The target was a carrier domain-containing protein from *Parafrankia colletiae*, and the chain studied may be only one domain of it. Carrier domains shuttle reaction intermediates on a flexible arm attached to a conserved serine. The binder was a helical miniprotein of 94 residues. Binding effects and structures alike were inferred by computation here; none was observed in an experiment.

Target sequence: MPSTPDGPAAGTLTEEALIQIWARVLDRPDIRAGDDFFQVGGHSLLAIRLVREIQAQLNVKISIRTLFRAPMTADLALVIDQASAER

Starting binder sequence: MKSEEEQIREVLRAKVGQEPEMIKYVRKLDDENLLFIVAMVYAEFLFAVGDEEKARKVRKLKASEEASKEKLEEYFDVDMVKRLLDEVLDEFEQ

Structure prediction before any mutation:
Amino acid sequence: MPSTPDGPAAGTLTEEALIQIWARVLDRPDIRAGDDFFQVGGHSLLAIRLVREIQAQLNVKISIRTLFRAPMTADLALVIDQASAER
Amino acid sequence: MKSEEEQIREVLRAKVGQEPEMIKYVRKLDDENLLFIVAMVYAEFLFAVGDEEKARKVRKLKASEEASKEKLEEYFDVDMVKRLLDEVLDEFEQ
């Protein structure tokens, strides 16, 4: 059944990918949509790894500043979707 | 009885040792992104030593659009943390 679990939010597919990336980078399967990367175990060097994995998996260019300013998956998903649309 | 500098070095060694492949990307950061990392390193040190209130203030300032070096220096010696970061990175590149 191909349905989204959280409904029609603009960044839902991107946000789902970010949740998986957060979980993998932090080695935490319990990551949720509202989690702030730095409150759930993220730190400075993991942030660098995270940005690189996001760029590779989602084929986008974002910066460490972008993550620091939008550290929750929903907010970062909106930033990423905007960057992809501006290609 | 460890000095603040040695405690920060220990935090840095632990984190860099876990992710040594990231050293080349840290070296490529522009000054503004480097300030973000430096502030985060200091906040991580503060959490490690139990000063959670100050750590949250540094992180909150870092999230603002006006997180300048001058504002960060109200909380810590930015150049000292930059130097310690460079020194630890050098240790792992040898």
């Amino acid at each position: 059944m191909p349905s989204t679990p959280d409904g029609p939010a603009a960044g839902t597919l991107t946000e789902e990918a970010l949740i998986q990336i957060w979980a993998r980078v932090l080695d935490r399967p319990d990551i949720r949509a509202g989690d702030d990367f730095f409150q759930v175990g993220g730190h400075s060097l993991l942030a660098i790894r995270l940005v690189r994995e996001i760029q590779a998996q989602l084929n986008v260019k974002i910066s460490i500043r972008t993550l620091f300013r939008a550290p929750m998956t929903a907010d970062l998903a909106l930033v990423i979707d905007q960057a992809s649309a501006e290609r | 009885m460890k000095s603040e500098e040695e405690q920060i070095r220990e935090v840095l060694r632990a984190k860099v040792g876990q992710e040594p492949e990231m050293i080349k990307y840290v070296r490529k950061l522009d000054d503004e992104n480097l300030l973000f990392i430096v502030a985060m390193v200091y906040a991580e040190f503060l959490f490690a030593v139990g000063d959670e209130e100050k750590a949250r203030k540094v992180r909150k300032l870092k999230a603002s659009e006006e997180a300048s070096k001058e504002k960060l220096e109200e909380y810590f010696d930015v150049d000292m943390v930059k130097r310690l970061l460079d020194e630890v990175l050098d240790e792992f590149e040898q």

The target site combined a nonpolar surface with a positively charged rim. F38, L45, I48, I64 and F68 supplied most of the nonpolar area, R49, R52, R65 and R69 supplied the charge, and H43, S44 and S63 lay in or beside loops. On the starting binder, helix 3 ran through the middle of the modelled interface. Its I37 and M40 covered nonpolar target residues, F36 lay on target R65 and F68, and E44 hydrogen-bonded to target S44. Binder E19, E32 and E65 formed salt bridges with target R49, R65 and R69. Helices 1, 2 and 4 completed the contact through K15, M22, Y25, V26 and K62.

Each variant below was compared with the reference, meaning the best design up to that point.

## Variant 1: K62L + A63P

The likely effect of K62L + A63P was that binding became stronger, by a plain margin, and this variant became the reference. Binder residue 62 sat near the end of helix 4, where both the original lysine and the new leucine lay against target F68. Residue 63, in the loop that followed, changed more. The alanine had only grazed target F68 and R69, whereas the proline packed against R69 and its backbone hydrogen-bonded to the same residue. A nonpolar leucine probably suited the aromatic F68 better than a charged lysine, but the two substitutions were not separated.

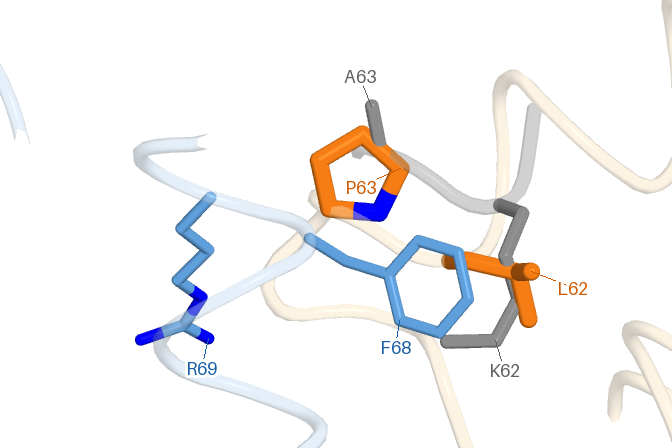
K62L and A63P on the binder, shown beside target F68 and R69, with the old side chains in gray, the new ones in orange and the target in blue. Only one of the repeated predictions is pictured each time, with dashes for its possible hydrogen bonds; a bond that most other predictions lack is treated as absent in the text.

## Variant 2: Y25E + M40L

Introduced into the binder, Y25E + M40L gave a predicted affinity that was conserved, and the reference stayed as it was. On helix 2, binder Y25 had both packed against target R52 and hydrogen-bonded to it; E25 kept only the packing. On helix 3, L40 touched the same target residues as M40 had: F38, S44 and F68. Exchanging one nonpolar side chain for another probably preserved that part of the surface. Small gains appeared nearby, with binder P63 reaching target F68 and the S64 backbone hydrogen-bonding to target R65.

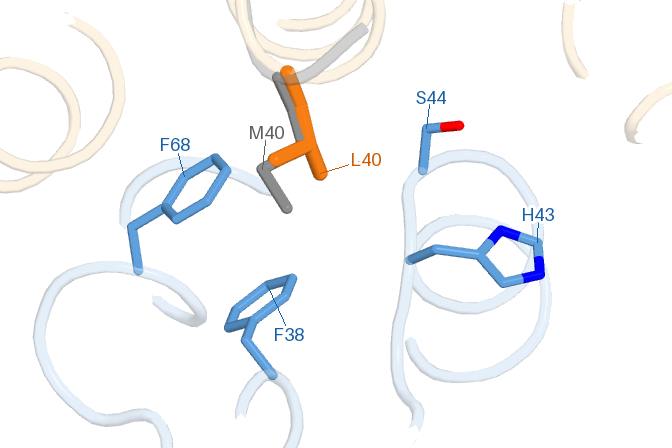
M40L on binder helix 3, with target F38, H43, S44 and F68.

## Variant 3: I37M

Our model estimated that I37M did not change binding, so the reference was retained. Binder I37, central on helix 3, had packed against target S44, I48 and I64. The methionine kept I48, gave up S44 and I64, and picked up L45, while binder P63 gained contact with target F68. Because both side chains are nonpolar, the likely reading is that one set of nonpolar contacts stood in for another.

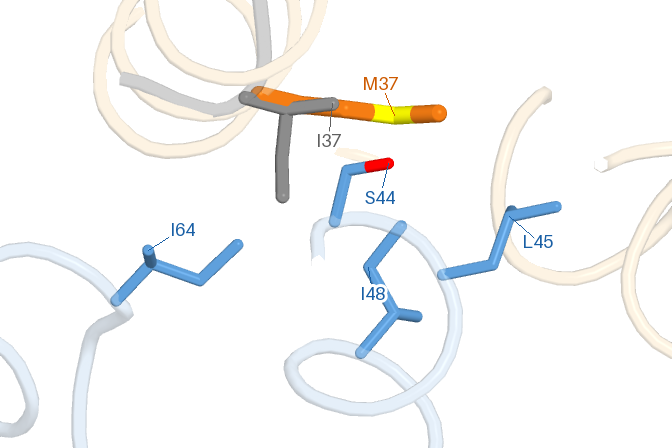
I37M on binder helix 3, with target S44, L45, I48 and I64.

## Variant 4: E19D + E44F

The likely effect of E19D + E44F was that binding became much weaker, and the reference was kept. In the reference, loop residue E19 packed against target L46 and formed a salt bridge with target R49. E44, on helix 3, packed against target H43 and hydrogen-bonded to both the side chain and the backbone of target S44. The model did not settle on a reliable arrangement for the variant, so its new contacts could not be read. Phenylalanine has no polar group in its side chain with which to replace the hydrogen bonds of E44, a plausible part of the loss, although the share due to E19D remained unknown.

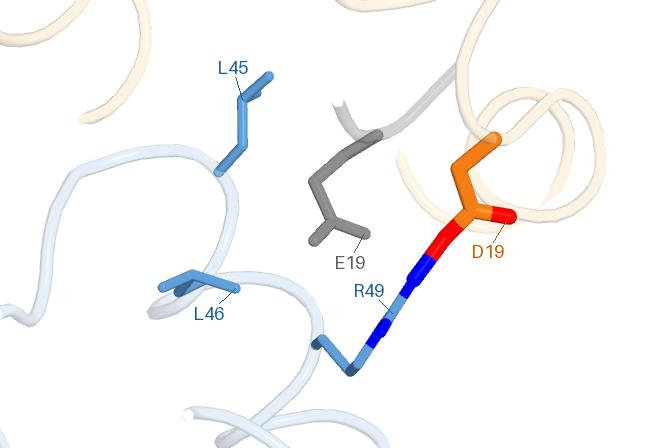
E19D in the binder loop, with target L45, L46 and R49.

## Variant 5: K15L

Introduced into the binder, K15L gave a predicted affinity that was compromised, by a plain margin, and the reference did not change. Binder K15, on helix 1, had packed against target H43 and L45; L15 packed against L45 and I48 instead. The whole binder also shifted in the model. Binder Q18 gained contacts with target L45 and E19 gained a salt bridge with target R52, but Y25 lost its hydrogen bond to R52 and N33 lost its contacts with I64. The extra nonpolar contact at position 15 apparently did not repay this rearrangement.

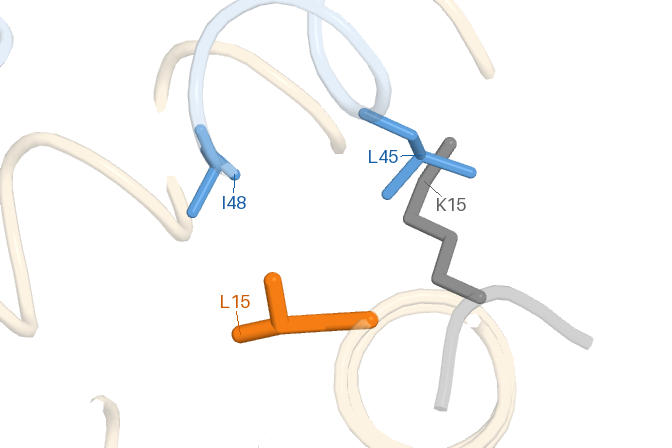
K15L on binder helix 1, with target L45 and I48 and the old binder laid onto the new pose.

## Variant 6: K15A + L62W

Our model estimated that K15A + L62W sharply diminished binding, and the reference stayed in place. Two separate patches were altered: K15 on helix 1, which had covered target H43 and L45, and L62 on helix 4, which had covered target F68. No dependable pose emerged for the variant. Alanine is too short to replace the reach of lysine, and tryptophan is much bulkier than leucine, so either change could have contributed. The pair did not show which mattered more.

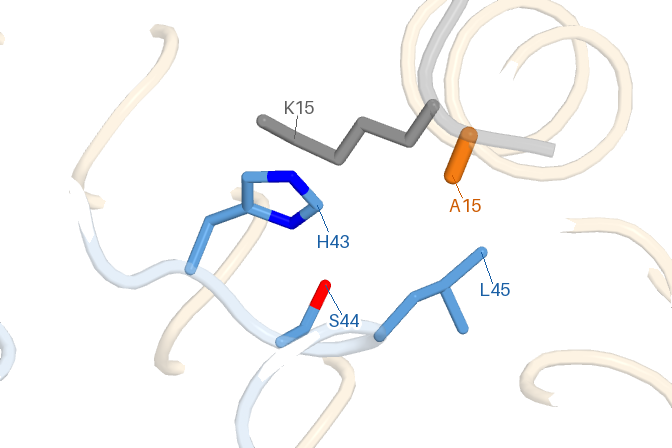
K15A on binder helix 1, with target H43, S44 and L45 and the variant laid onto the earlier pose.

## Variant 7: E44T

The likely effect of E44T was that binding became much weaker, and the reference was unchanged. This substitution stood alone, so the predicted loss belonged to position 44. The glutamate had packed against target H43 and made two hydrogen bonds to target S44, one to its side chain and one to its backbone. Threonine is polar but shorter and uncharged, and it probably could not fill the same role. The model gave no trustworthy placement of the variant from which to confirm that.

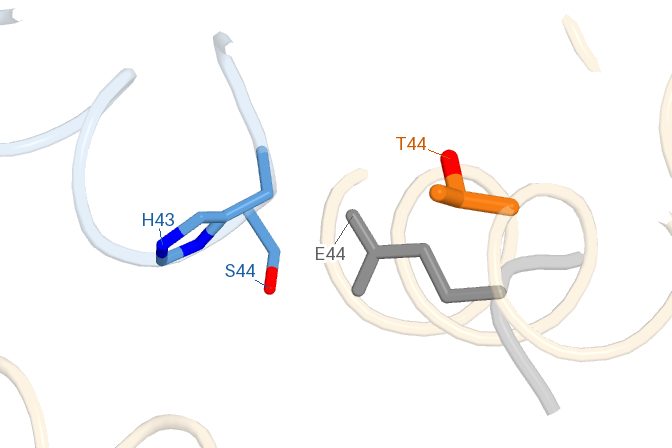
E44T on binder helix 3, with target H43 and S44 and the variant laid onto the earlier pose.

## Variant 8: E44D

Introduced into the binder, E44D gave a predicted affinity that was compromised, plainly but less severely than with threonine, and the reference was kept. Aspartate retained the negative charge and both hydrogen bonds to target S44. What disappeared was the packing against target H43. Aspartate is one carbon shorter than glutamate, so the likely inference is that side-chain length mattered here as well as charge.

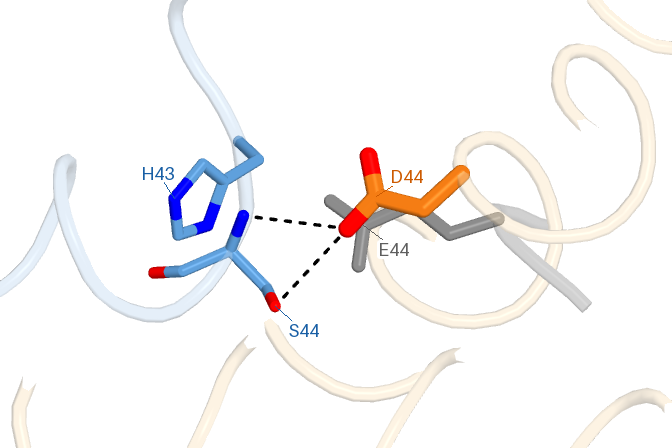
E44D on binder helix 3, with target H43 and S44.

## Variant 9: Y25E + I37W

Our model estimated that Y25E + I37W did not change binding, and the reference was carried on. Binder E25 now only skimmed target R52, losing the packing and hydrogen bond of the tyrosine. W37 packed against target S44 and I48 and added a hydrogen bond to the S44 backbone, but no longer packed against I64. Binder E19 also gained contact with target L45, and E44 gained packing on S44. The gains around S44 may have offset the losses at R52, though the pair could not prove it.

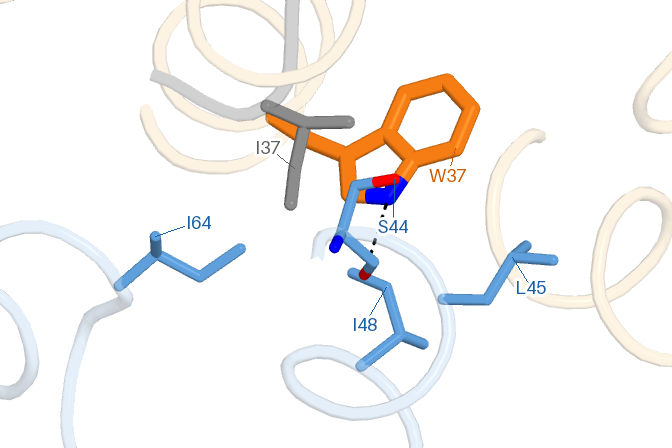
I37W on binder helix 3, with target S44, L45, I48 and I64.

## Variant 10: L62N + E65Q

The likely effect of L62N + E65Q was that binding became weaker, by a plain margin, and the reference remained. L62 had packed against target F68, whereas N62 made only slight contact with target R65 and R69. In the next loop, E65 had formed a salt bridge with target R69; Q65 held no lasting contact. Glutamine carries no charge and cannot form that salt bridge, while asparagine is too polar to replace leucine well against an aromatic ring. Farther away, binder K15 lost target L45 and N33 lost I64.

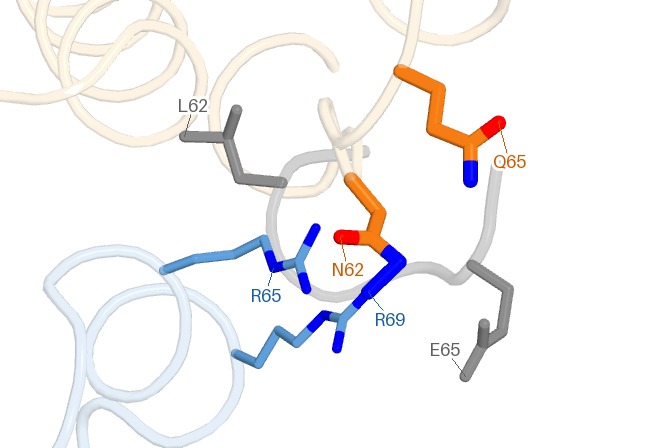
L62N and E65Q on the binder, with target R65 and R69 and the old binder laid onto the new pose.

## Variant 11: V26A + F36E

Introduced into the binder, V26A + F36E gave a predicted affinity that was severely compromised, and the reference was retained. V26, on helix 2, had made only light contact with target L45 and I48. F36, on helix 3, had packed against target I64, R65 and F68. The variant's pose was too uncertain to interpret. Placing a charged glutamate where an aromatic ring had met I64 and F68 was a likely source of trouble, but V26A was not tested separately.

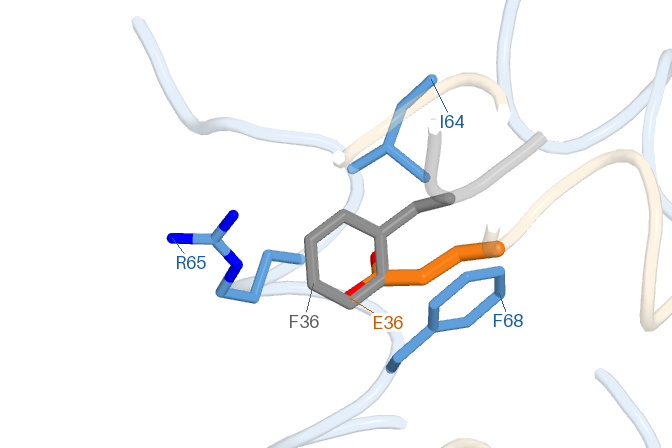
F36E on binder helix 3, with target I64, R65 and F68.

## Variant 12: Y25F + E44N

Our model estimated that Y25F + E44N greatly diminished binding, and the reference held. Phenylalanine lacks the hydroxyl group of Y25, which had hydrogen-bonded to target R52 as well as packing against it. Asparagine is shorter than E44 and uncharged, and E44 had contacted target H43 and S44. No pose could be relied upon. Loss of the charge at position 44 would fit the prediction, but the individual contributions were not resolved.

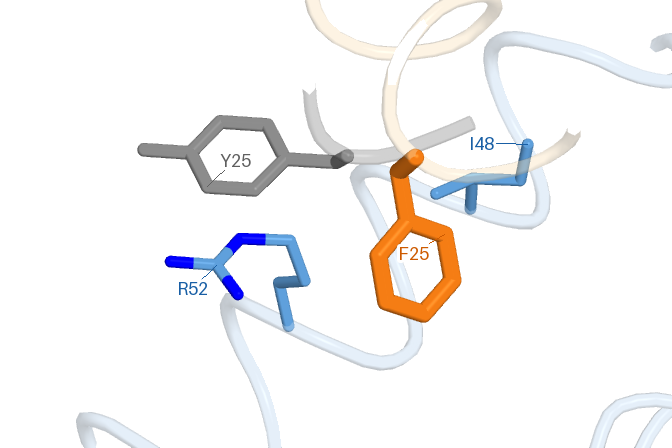
Y25F on binder helix 2, with target I48 and R52 and the variant laid onto the earlier pose.

## Variant 13: I37W + M40L

The likely effect of I37W + M40L was that binding became stronger, by a plain margin, and this variant became the new reference. W37 kept the packing of I37 on target S44, I48 and I64 and added a hydrogen bond to the S44 backbone. L40 stayed on target S44 and F68 but released F38. Around them, binder K15 hydrogen-bonded to target S44, N33 packed against S63 and E44 packed against S44. A large aromatic side chain that can also hydrogen-bond probably suited this mixed surface, although the pair was not separated.

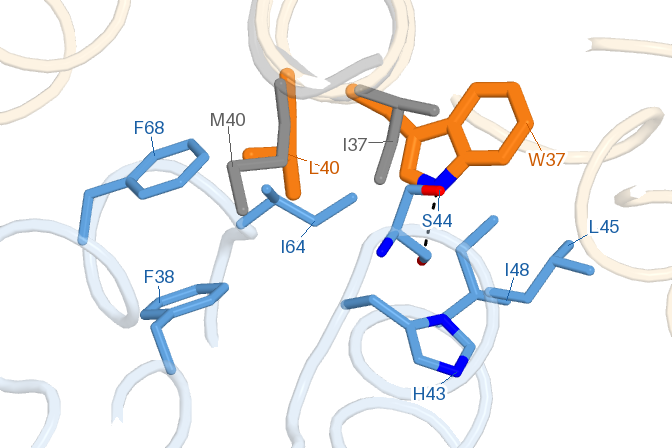
I37W and M40L on binder helix 3, with target F38, H43, S44, L45, I48, I64 and F68.

## Variant 14: V11F

Introduced into the binder, V11F gave a predicted affinity that was improved, by a plain margin, and it was carried forward as the reference. Residue 11 was on helix 1, and neither valine nor phenylalanine had a lasting contact with the target. The interface contacts therefore did not explain the gain. An indirect effect through the binder's own packing is possible, but it was not shown.

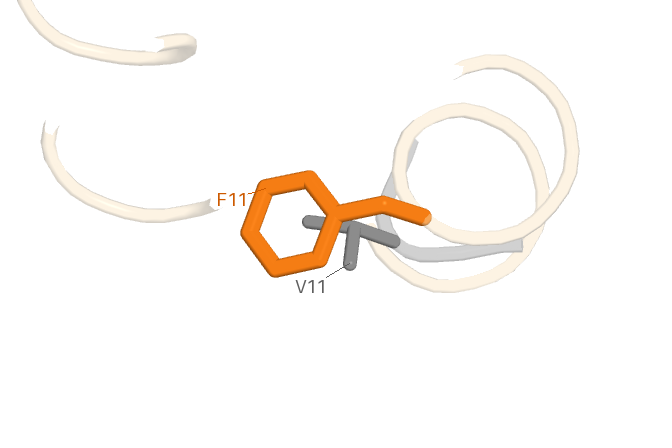
V11F on binder helix 1, with no target residue close enough to be drawn.

## Variant 15: L40D + R59M

Our model estimated that L40D + R59M strongly diminished binding, and the reference was not replaced. L40 had packed against target S44 and F68; D40 kept contact with F68 and hydrogen-bonded to the S44 backbone. On helix 4, R59 had packed against target F38 and F68, while M59 kept only F38. Binder E21 gained a salt bridge with target R49, and E44 lost its packing on S44. A charged aspartate beside F68 was probably unfavorable, though R59M may also have contributed.

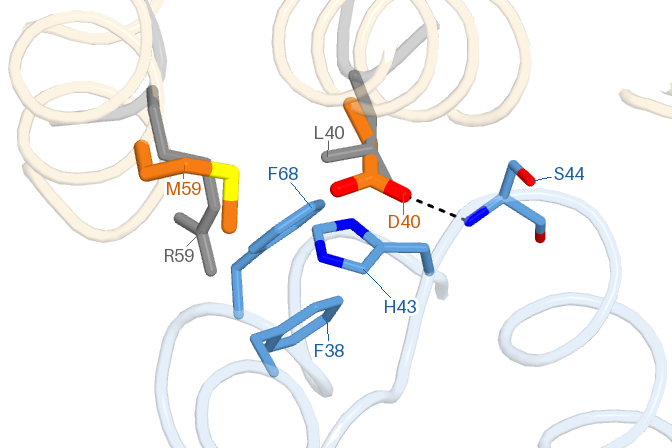
L40D and R59M on the binder, with target F38, H43, S44 and F68.

## Variant 16: L40W + P63K

The likely effect of L40W + P63K was that binding became weaker, by a plain margin, so the reference stood. W40 spread over many more target residues, among them F37, F38, A47, I64 and L67, as well as S44 and F68. K63, however, barely met target F68 and R69, giving up the proline's packing and backbone hydrogen bond. Losing that loop contact may have outweighed the larger surface at position 40, but the contacts did not settle the question.

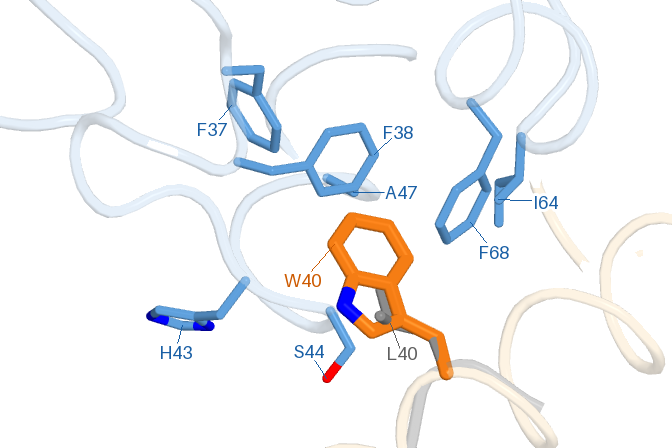
L40W on binder helix 3, with target F37, F38, H43, S44, A47, I64 and F68.

## Final design

The best design overall was the variant that added V11F, which also carried K62L, A63P, I37W and M40L. Its binding was predicted to be far stronger than that of the starting binder, with a confident modelled interface.

Final binder sequence: MKSEEEQIREFLRAKVGQEPEMIKYVRKLDDENLLFWVALVYAEFLFAVGDEEKARKVRKLLPSEEASKEKLEEYFDVDMVKRLLDEVLDEFEQ

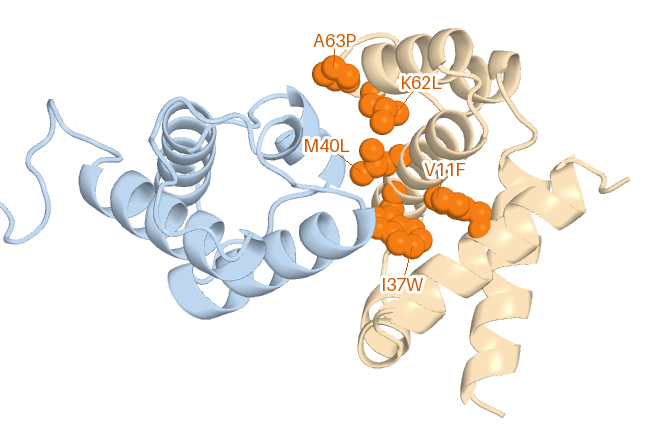
The whole final complex, with the target in pale blue, the binder in pale orange and the side chains that differ from the start as orange spheres.

## What this target favors in a binder

The predictions favored a nonpolar center on binder helix 3. Position 37 accepted isoleucine, methionine or tryptophan, and tryptophan appeared in a stronger design only together with M40L. Position 40 suited methionine or leucine; the pairs containing aspartate or tryptophan there fared worse. F36 was best left aromatic, with the caution that its glutamate replacement was tested only alongside V26A.

The clearest single requirement was glutamate at position 44, facing target H43 and S44. Aspartate alone weakened predicted binding and threonine alone weakened it greatly, so both the charge and the length seemed to count.

Around the rim, acidic residues at binder positions 19, 32 and 65 matched target arginines. Keeping them is advisable, although the changes at 19 and 65 were tested only in pairs and E32 was never changed. K15 was also worth keeping, since leucine alone lowered predicted binding. Position 25 was more tolerant: glutamate appeared in two pairs that held level.

Near target F68 and R69, leucine at 62 followed by proline at 63 was favored as a pair. Polar or very bulky replacements at 62 and lysine at 63 occurred only in weaker pairs. Finally, V11F showed that a position away from the interface can matter to the prediction, for reasons the contacts leave open.